The target was a DUF6922 domain-containing protein from Candidatus Wildermuthbacteria, possibly a single domain of it.

Target sequence: MENLHTSNVPGWFQKFYWWGDSSRIDAERDKKIIIVQLINHGAWGHWEWLLQTYKKENLKKIIQEIPASEFRAGALKLISLLLGIKQMKYASRSDYIKAKRNSQKAAGSA

Starting nanobody (VHH), numbered sequentially along the chain: QVQLQESGGGLVQAGGSLRLSCAASGNTSSINVMGWYRQAPGKEREFVAAIFRSGLTFYADSVKGRFTISRDNAKNTVYLQMNSLKPEDTAVYYCASLYDGYWGQGTQVTVSS

A model of the two together, with the target as the first chain:
Amino acid sequence: MENLHTSNVPGWFQKFYWWGDSSRIDAERDKKIIIVQLINHGAWGHWEWLLQTYKKENLKKIIQEIPASEFRAGALKLISLLLGIKQMKYASRSDYIKAKRNSQKAAGSA
Amino acid sequence: QVQLQESGGGLVQAGGSLRLSCAASGNTSSINVMGWYRQAPGKEREFVAAIFRSGLTFYADSVKGRFTISRDNAKNTVYLQMNSLKPEDTAVYYCASLYDGYWGQGTQVTVSS
Repeated sequence: MENLHTSNVPGWFQKFYWWGDSSRIDAERDKKIIIVQLINHGAWGHWEWLLQTYKKENLKKIIQEIPASEFRAGALKLISLLLGIKQMKYASRSDYIKAKRNSQKAAGSA
Repeated sequence: QVQLQESGGGLVQAGGSLRLSCAASGNTSSINVMGWYRQAPGKEREFVAAIFRSGLTFYADSVKGRFTISRDNAKNTVYLQMNSLKPEDTAVYYCASLYDGYWGQGTQVTVSS
């Protein structure tokens, strides 16, 4: 199982990505999709894969940037306990989208 | 249908060591992640450590480097080796199955200065 140094995900990820072709998924570029799907719907072995692939501290940082509403509440509570996540940066998708718009406005018209 | 029983608590001097055990009995085949919580008087219960059936471990920041969780899957037993104990480690320690909601009755650990 490859670390963040590869672009591909294992073939078994296709079951978690039913709306698209998982062979086109990149582990670094699409890490938020992968993390959300596996935390919400994966078995303990898929959670172990996440921890091996992204490492505990990096996975913690990535999860904190994902809107809390993307996760099932029970799953988020448990992974937060394991990783020591005290707070999420965004409560909802609308909070995330609003923050992204403000960032784009502050960066100007590039 | 799972019972968890802690043992190994007691009184120890600061800097000392203790080893806690948690024996699981009943329908244990479905339990994967087990761990320890602790609760000091007047405080909320806090996470200490967890271990997956595979051996993957997690620790609270306050105990990293001092405590080691381990398990013997054949005996359905989880251990917490507590080294370099401090008075702030004084608490009732509870064994738990994470997610499945089973809890032990707790074992007292008291660290004297």

All structures and effects on binding described here were computed, not measured.

## Step 1: F52E and L98I

Substituting F52E in CDR2 and L98I in CDR3 caused a large decrease in predicted affinity. In the starting design, which remained the reference, binder Phe52 lay against target Trp44, Glu48 and Leu82, and binder Leu98 against target Leu78. The variant could not be placed reliably on the target, and the effects of the two substitutions could not be separated.

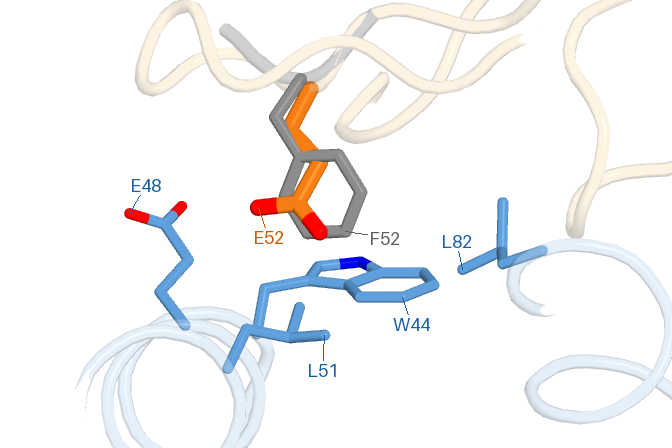
F52E overlaid on the earlier pose near target Trp44, Glu48, Leu51 and Leu82, with the old side chain gray, the new one orange and target residues blue. Throughout, dashed lines are the polar contacts of just the one model drawn; some don't hold up in repeat predictions, and the text doesn't count them.

## Step 2: N32S and F58Y

With N32S in CDR1 and F58Y in CDR2, predicted affinity fell sharply. Binder Asn32 had contacted target Trp44, while binder Phe58 had rested on target Leu51, Lys56 and Leu82. No dependable binding mode emerged. A tyrosine hydroxyl may be unwelcome among those leucines, although the shorter side chain at position 32 could also have contributed.

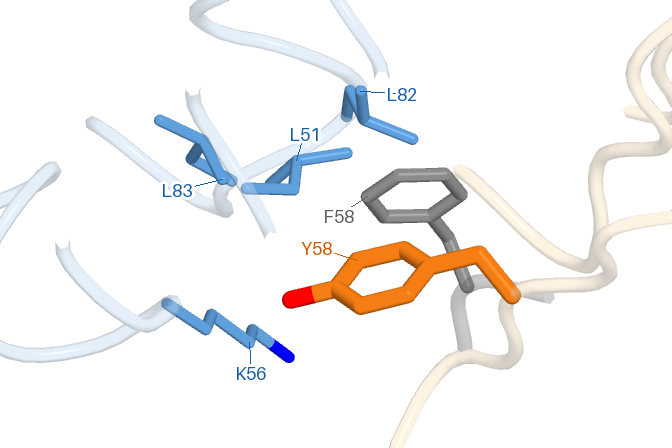
F58Y with target Leu51, Lys56, Leu82 and Leu83.

## Step 3: Y99V and D100E

The CDR3 substitutions Y99V and D100E produced a large increase in predicted affinity. Binder Val99 contacted target Trp44, as the tyrosine had, and neither acidic residue at position 100 engaged the target consistently. Framework Tyr37 of the binder lost its contact with target Leu81. A compact side chain may fit better beside the tryptophan, but the contacts did not explain the gain, and neither substitution was tested alone. Both were carried forward in the new reference.

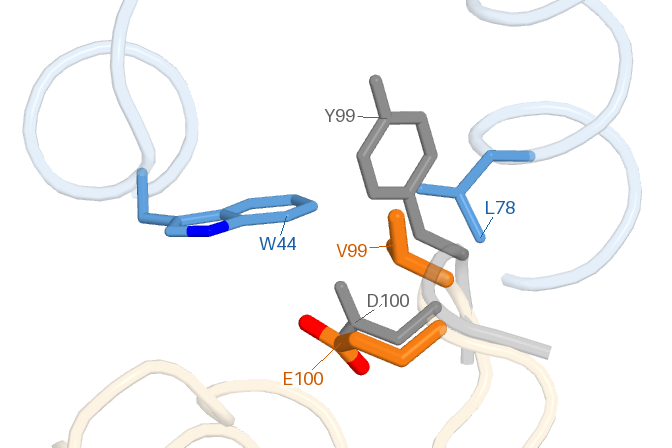
Y99V and D100E with target Trp44 and Leu78.

## Step 4: V99F

Predicted affinity decreased with V99F. Whereas binder Val99 touched only target Trp44, the phenylalanine also reached target Trp47 and Leu78. Wider contact was therefore no advantage, possibly because an aromatic ring here disturbed the fit of neighboring residues. Valine was retained.

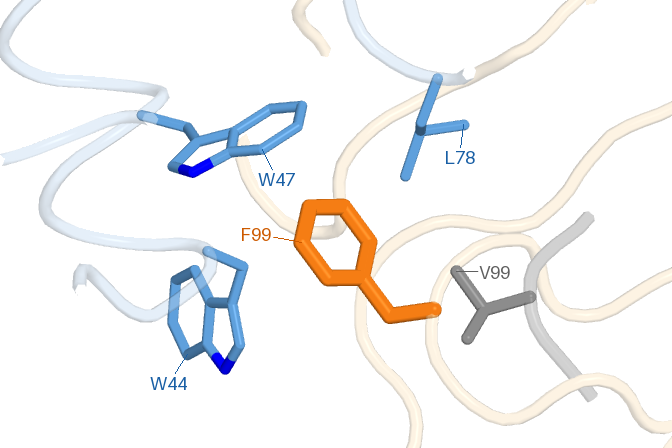
V99F with target Trp44, Trp47 and Leu78.

## Step 5: A50M and V99F

Combining A50M in CDR2 with V99F greatly decreased predicted affinity. In the reference, binder Ala50 grazed target Leu82 and binder Val99 met target Trp44; the variant had no well-defined placement. Since V99F alone had been less damaging, the methionine probably added to the loss, perhaps by needing more room than was available near Leu82.

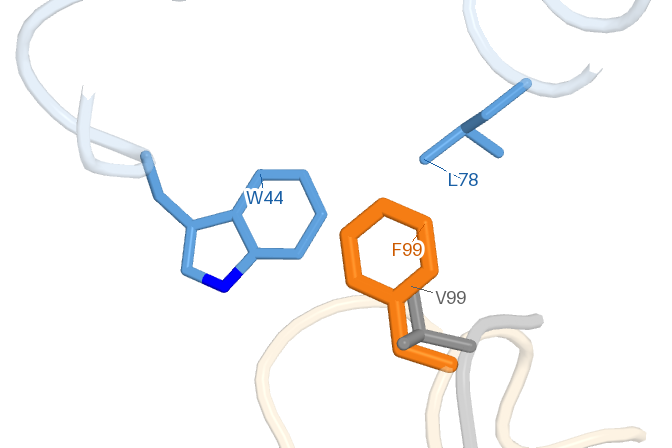
V99F overlaid on the earlier pose, with target Trp44 and Leu78.

## Step 6: F52E

On its own, F52E led to a steep decrease in predicted affinity. No reliable complex was obtained once the binder's ring was removed from target Trp44, Glu48 and Leu82. Glutamate would bring a charge against two hydrophobic side chains and next to another carboxylate, which could also account for the result of step 1.

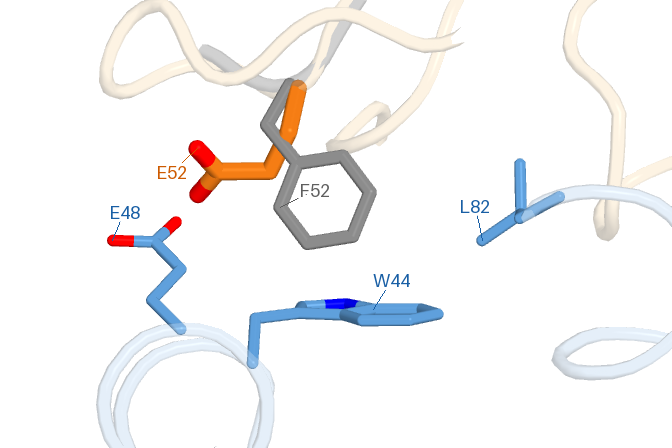
F52E overlaid on the earlier pose, with target Trp44, Glu48 and Leu82.

## Step 7: F52L

F52L decreased predicted affinity. The binder's leucine preserved the contacts with target Trp44 and Glu48 but no longer reached target Leu82. The loss was milder than with glutamate, suggesting that hydrophobic character met part of the requirement and that the full ring was needed to span the site.

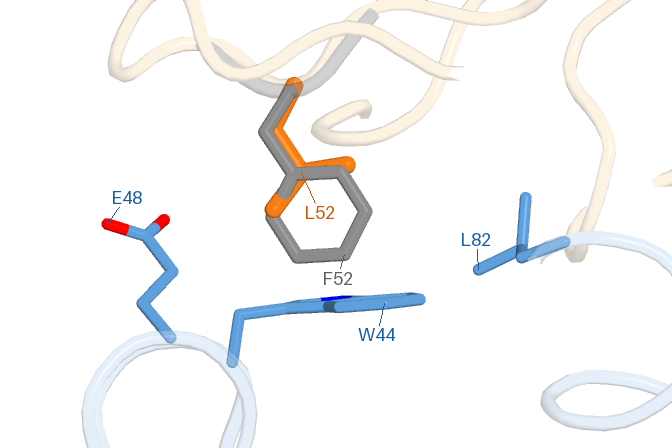
F52L with target Trp44, Glu48 and Leu82.

## Step 8: L56V

A large decrease in predicted affinity followed L56V in CDR2. Binder Leu56 had fitted against target Glu48 and Leu51, whereas valine made only glancing contact with target Leu51 and Lys56. Although equally nonpolar in kind, the shorter, β-branched side chain apparently lacked the necessary reach.

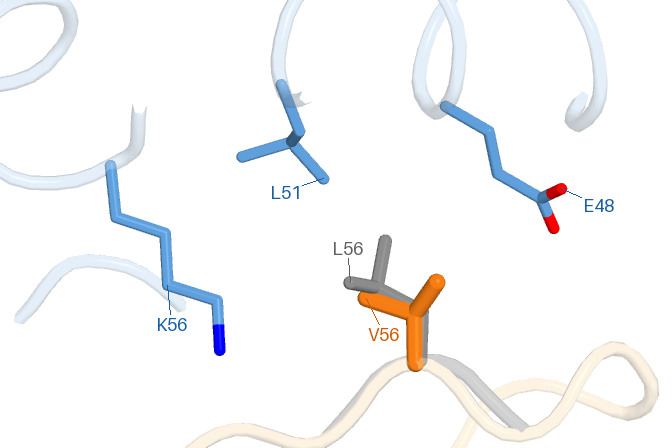
L56V with target Glu48, Leu51 and Lys56.

## Step 9: N32Y and A50V

Together, N32Y and A50V lowered predicted affinity substantially. Binder Asn32 had lain beside target Trp44 and binder Ala50 at the edge of target Leu82, but the variant's position on the target was uncertain. Crowding at position 50 would agree with step 5, though this pair did not isolate it.

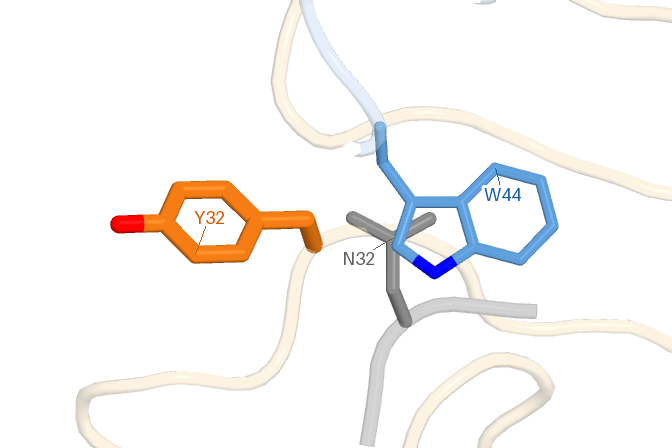
N32Y with target Trp44.

## Step 10: N32P and L98M

Predicted affinity dropped steeply with N32P and L98M. Binder Pro32 still contacted target Trp44, but Met98 only brushed target Leu78 and Leu81, where the leucine had sat firmly against Leu78. Binder Tyr37 regained contact with target Leu81. Looser packing by the flexible methionine or a proline constraint on CDR1 could each have been responsible.

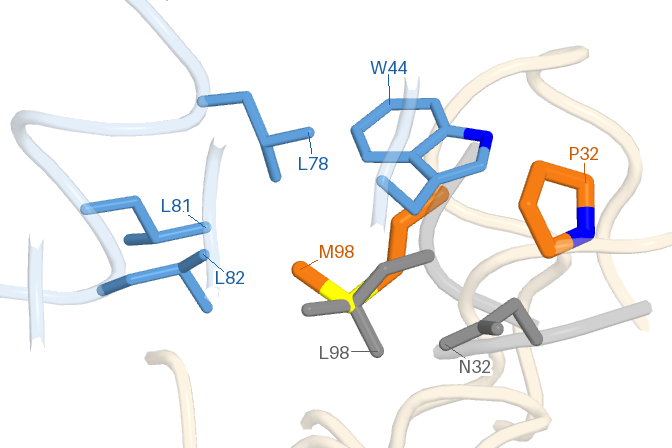
L98M and N32P with target Trp44, Leu78, Leu81 and Leu82.

## Step 11: T57A and F58I

The adjacent CDR2 substitutions T57A and F58I gave a large decrease in predicted affinity. The backbone hydrogen bond between binder position 57 and target Lys56 disappeared. Binder Ile58 kept target Leu51, Lys56 and Leu82 but lost Leu83, which Phe58 also reached in the reference.

Elsewhere, binder Phe47 moved from target Leu81 to Leu82, binder Phe52 gained target Leu51, and binder Tyr37 formed a hydrogen bond to the target backbone at Leu81. These new contacts evidently did not compensate. Because alanine retains the same backbone groups, the missing bond suggested a change in how the loop was seated.

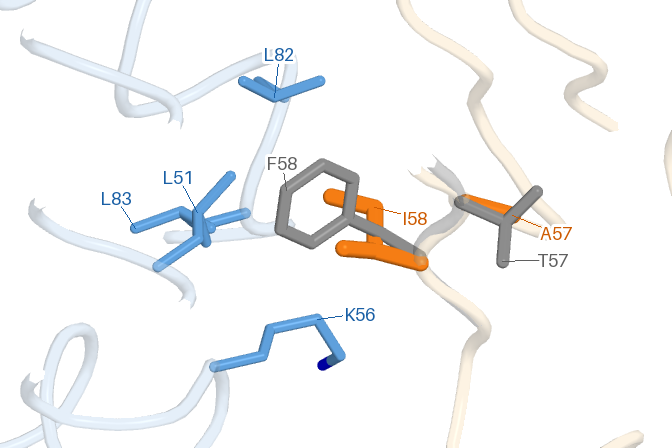
F58I and T57A, with the old binder overlaid on the new pose, near target Leu51, Lys56, Leu82 and Leu83.

## Step 12: N32Y and L98F

Introducing N32Y with L98F decreased predicted affinity. Binder Tyr32 maintained contact with target Trp44 and added a hydrogen bond to target Glu48, while binder Phe98 extended from target Leu78 to Leu81. These additions did not explain the decline. Tyr32 was at least compatible with a defined complex, which pointed toward A50V as the more disruptive substitution in step 9.

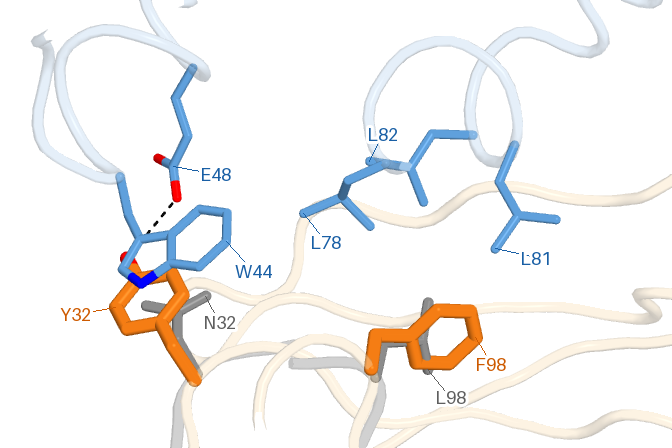
L98F and N32Y with target Trp44, Glu48, Leu78, Leu81 and Leu82.

## Step 13: F52V and V99L

For F52V with V99L, the decrease in predicted affinity was large. Both binder positions had contacted target Trp44, with Phe52 also covering target Glu48 and Leu82, and the variant yielded no trustworthy arrangement. Valine would probably fill the site at position 52 even less well than leucine did, but a contribution from V99L could not be excluded.

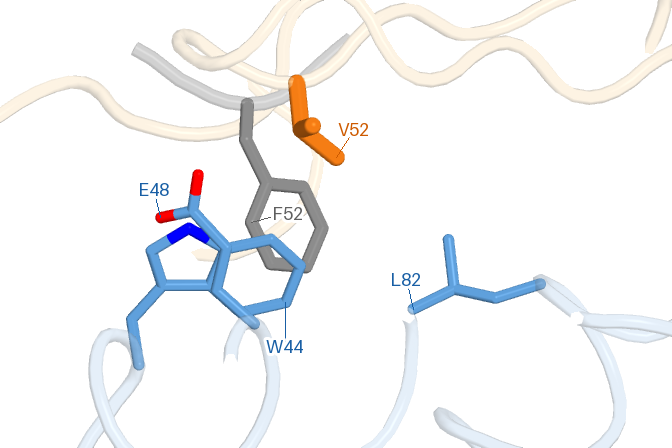
F52V with target Trp44, Glu48 and Leu82.

## Step 14: A50T

A50T alone sharply reduced predicted affinity. Although binder Ala50 made only marginal contact with target Leu82, replacing it left the binding mode unresolved. Methionine, valine and threonine had now all appeared in variants with large losses. Their differing polarity suggested that size was the shared problem.

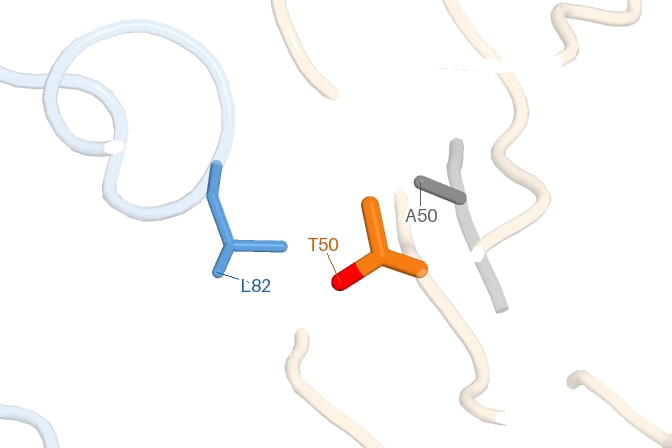
A50T with target Leu82.

## Step 15: V33I

Predicted affinity increased with V33I in CDR1. The binder residue contacted target Trp44 both before and after the substitution. Isoleucine preserves β-branching while adding one carbon, and it plausibly filled the space beside the indole ring more completely. This variant, also carrying Y99V and D100E, became the reference.

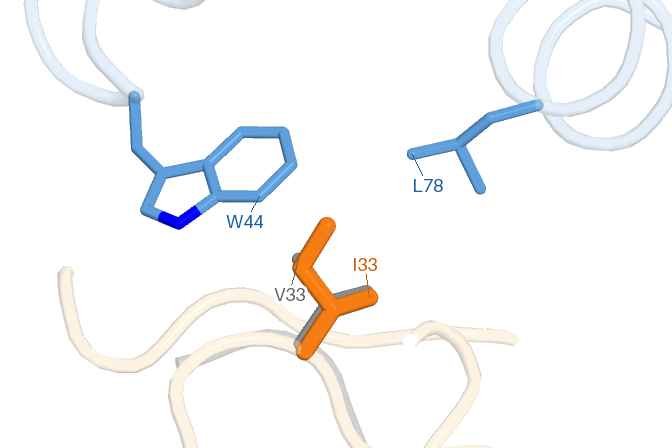
V33I with target Trp44 and Leu78.

## Step 16: N32Y and F58Q

Pairing N32Y with F58Q decreased predicted affinity by a wide margin. Binder Tyr32 contacted target Trp44 and Glu48, with a hydrogen bond to the latter. Binder Gln58 retained target Leu51 and Lys56 but lost Leu82 and Leu83.

The nanobody also shifted, breaking the backbone hydrogen bond from its Thr57 to target Lys56 and a salt bridge from its framework Lys64 to target Glu57. Binder Tyr37 gained packing and a backbone hydrogen bond with target Leu81, and binder Phe47 exchanged that leucine for Leu82. A polar amide probably anchored poorly among the leucines, although its effect was not isolated.

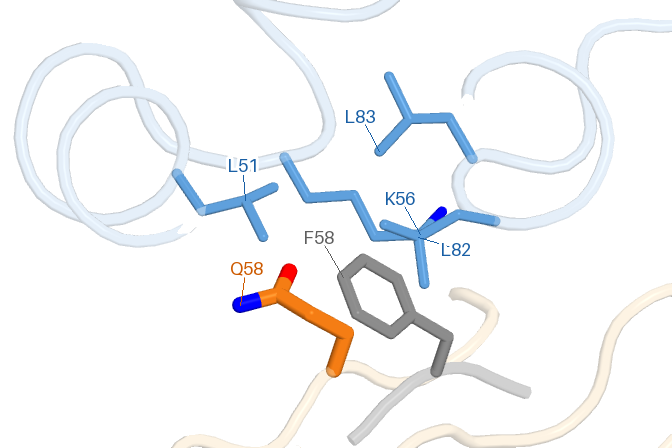
F58Q with target Leu51, Lys56, Leu82 and Leu83.

## Step 17: F58H

The single substitution F58H caused a large decrease in predicted affinity. Binder Phe58 had bridged target Leu51, Lys56, Leu82 and Leu83, whereas the histidine variant could not be positioned with confidence. Together with the variants containing tyrosine, isoleucine and glutamine, this suggested that the site favored a ring that was both large and nonpolar. Phenylalanine was retained.

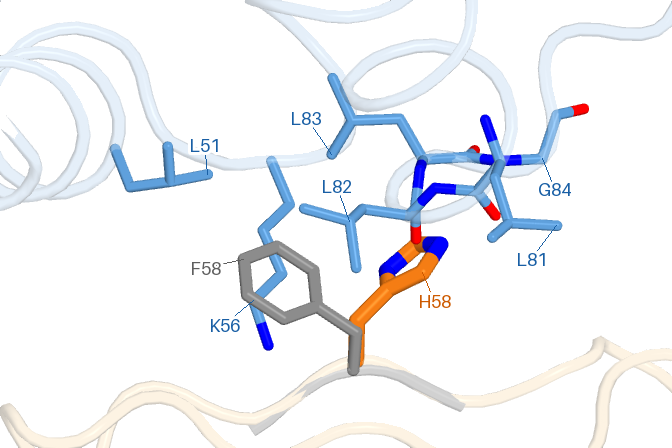
F58H overlaid on the earlier pose, with target Leu51, Lys56, Leu81, Leu82, Leu83 and Gly84.

## Final design and interface preferences

The best design was the reference from step 15, carrying V33I, Y99V and D100E. Its predicted affinity was much higher than that of the starting nanobody, and its interface was modelled with confidence.

Final sequence: QVQLQESGGGLVQAGGSLRLSCAASGNTSSINIMGWYRQAPGKEREFVAAIFRSGLTFYADSVKGRFTISRDNAKNTVYLQMNSLKPEDTAVYYCASLVEGYWGQGTQVTVSS

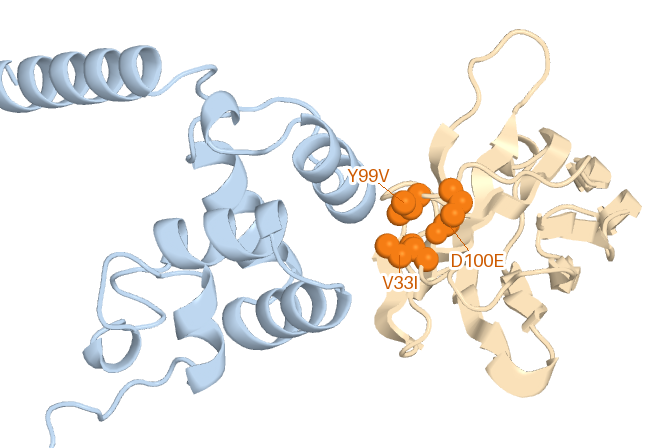
The final complex, with the target pale blue, the binder pale orange and side chains differing from the start shown as orange spheres.

The predictions favored close hydrophobic packing on the target's helices, largely through CDR2. Binder Phe52 spanned target Trp44, Glu48 and Leu82, binder Phe58 covered target Leu51, Lys56, Leu82 and Leu83, and binder Leu56 supplied the length to meet target Glu48 and Leu51. Beside target Trp44, compact aliphatic residues were preferred: isoleucine at binder position 33 and valine at 99, the latter introduced together with Glu100. Binder Asn32 also lay against this tryptophan, while binder Leu98 and framework Phe47 covered target Leu78 and Leu81. Replacements at positions 32 and 98 were tested only in pairs, and none of those variants raised predicted affinity.

The favored design also held three polar links from binder to target: a hydrogen bond from Ser54 to Glu48, a backbone hydrogen bond from Thr57 to Lys56, and a salt bridge from Lys64 to Glu57. On the binder, the predictions argued against anything larger than alanine at position 50, smaller or more polar replacements for Phe52 and Phe58, shortening Leu56, and an aromatic ring at position 99. Overall, they favored side chains matched in size and polarity to their sites over those that simply touched more of the target.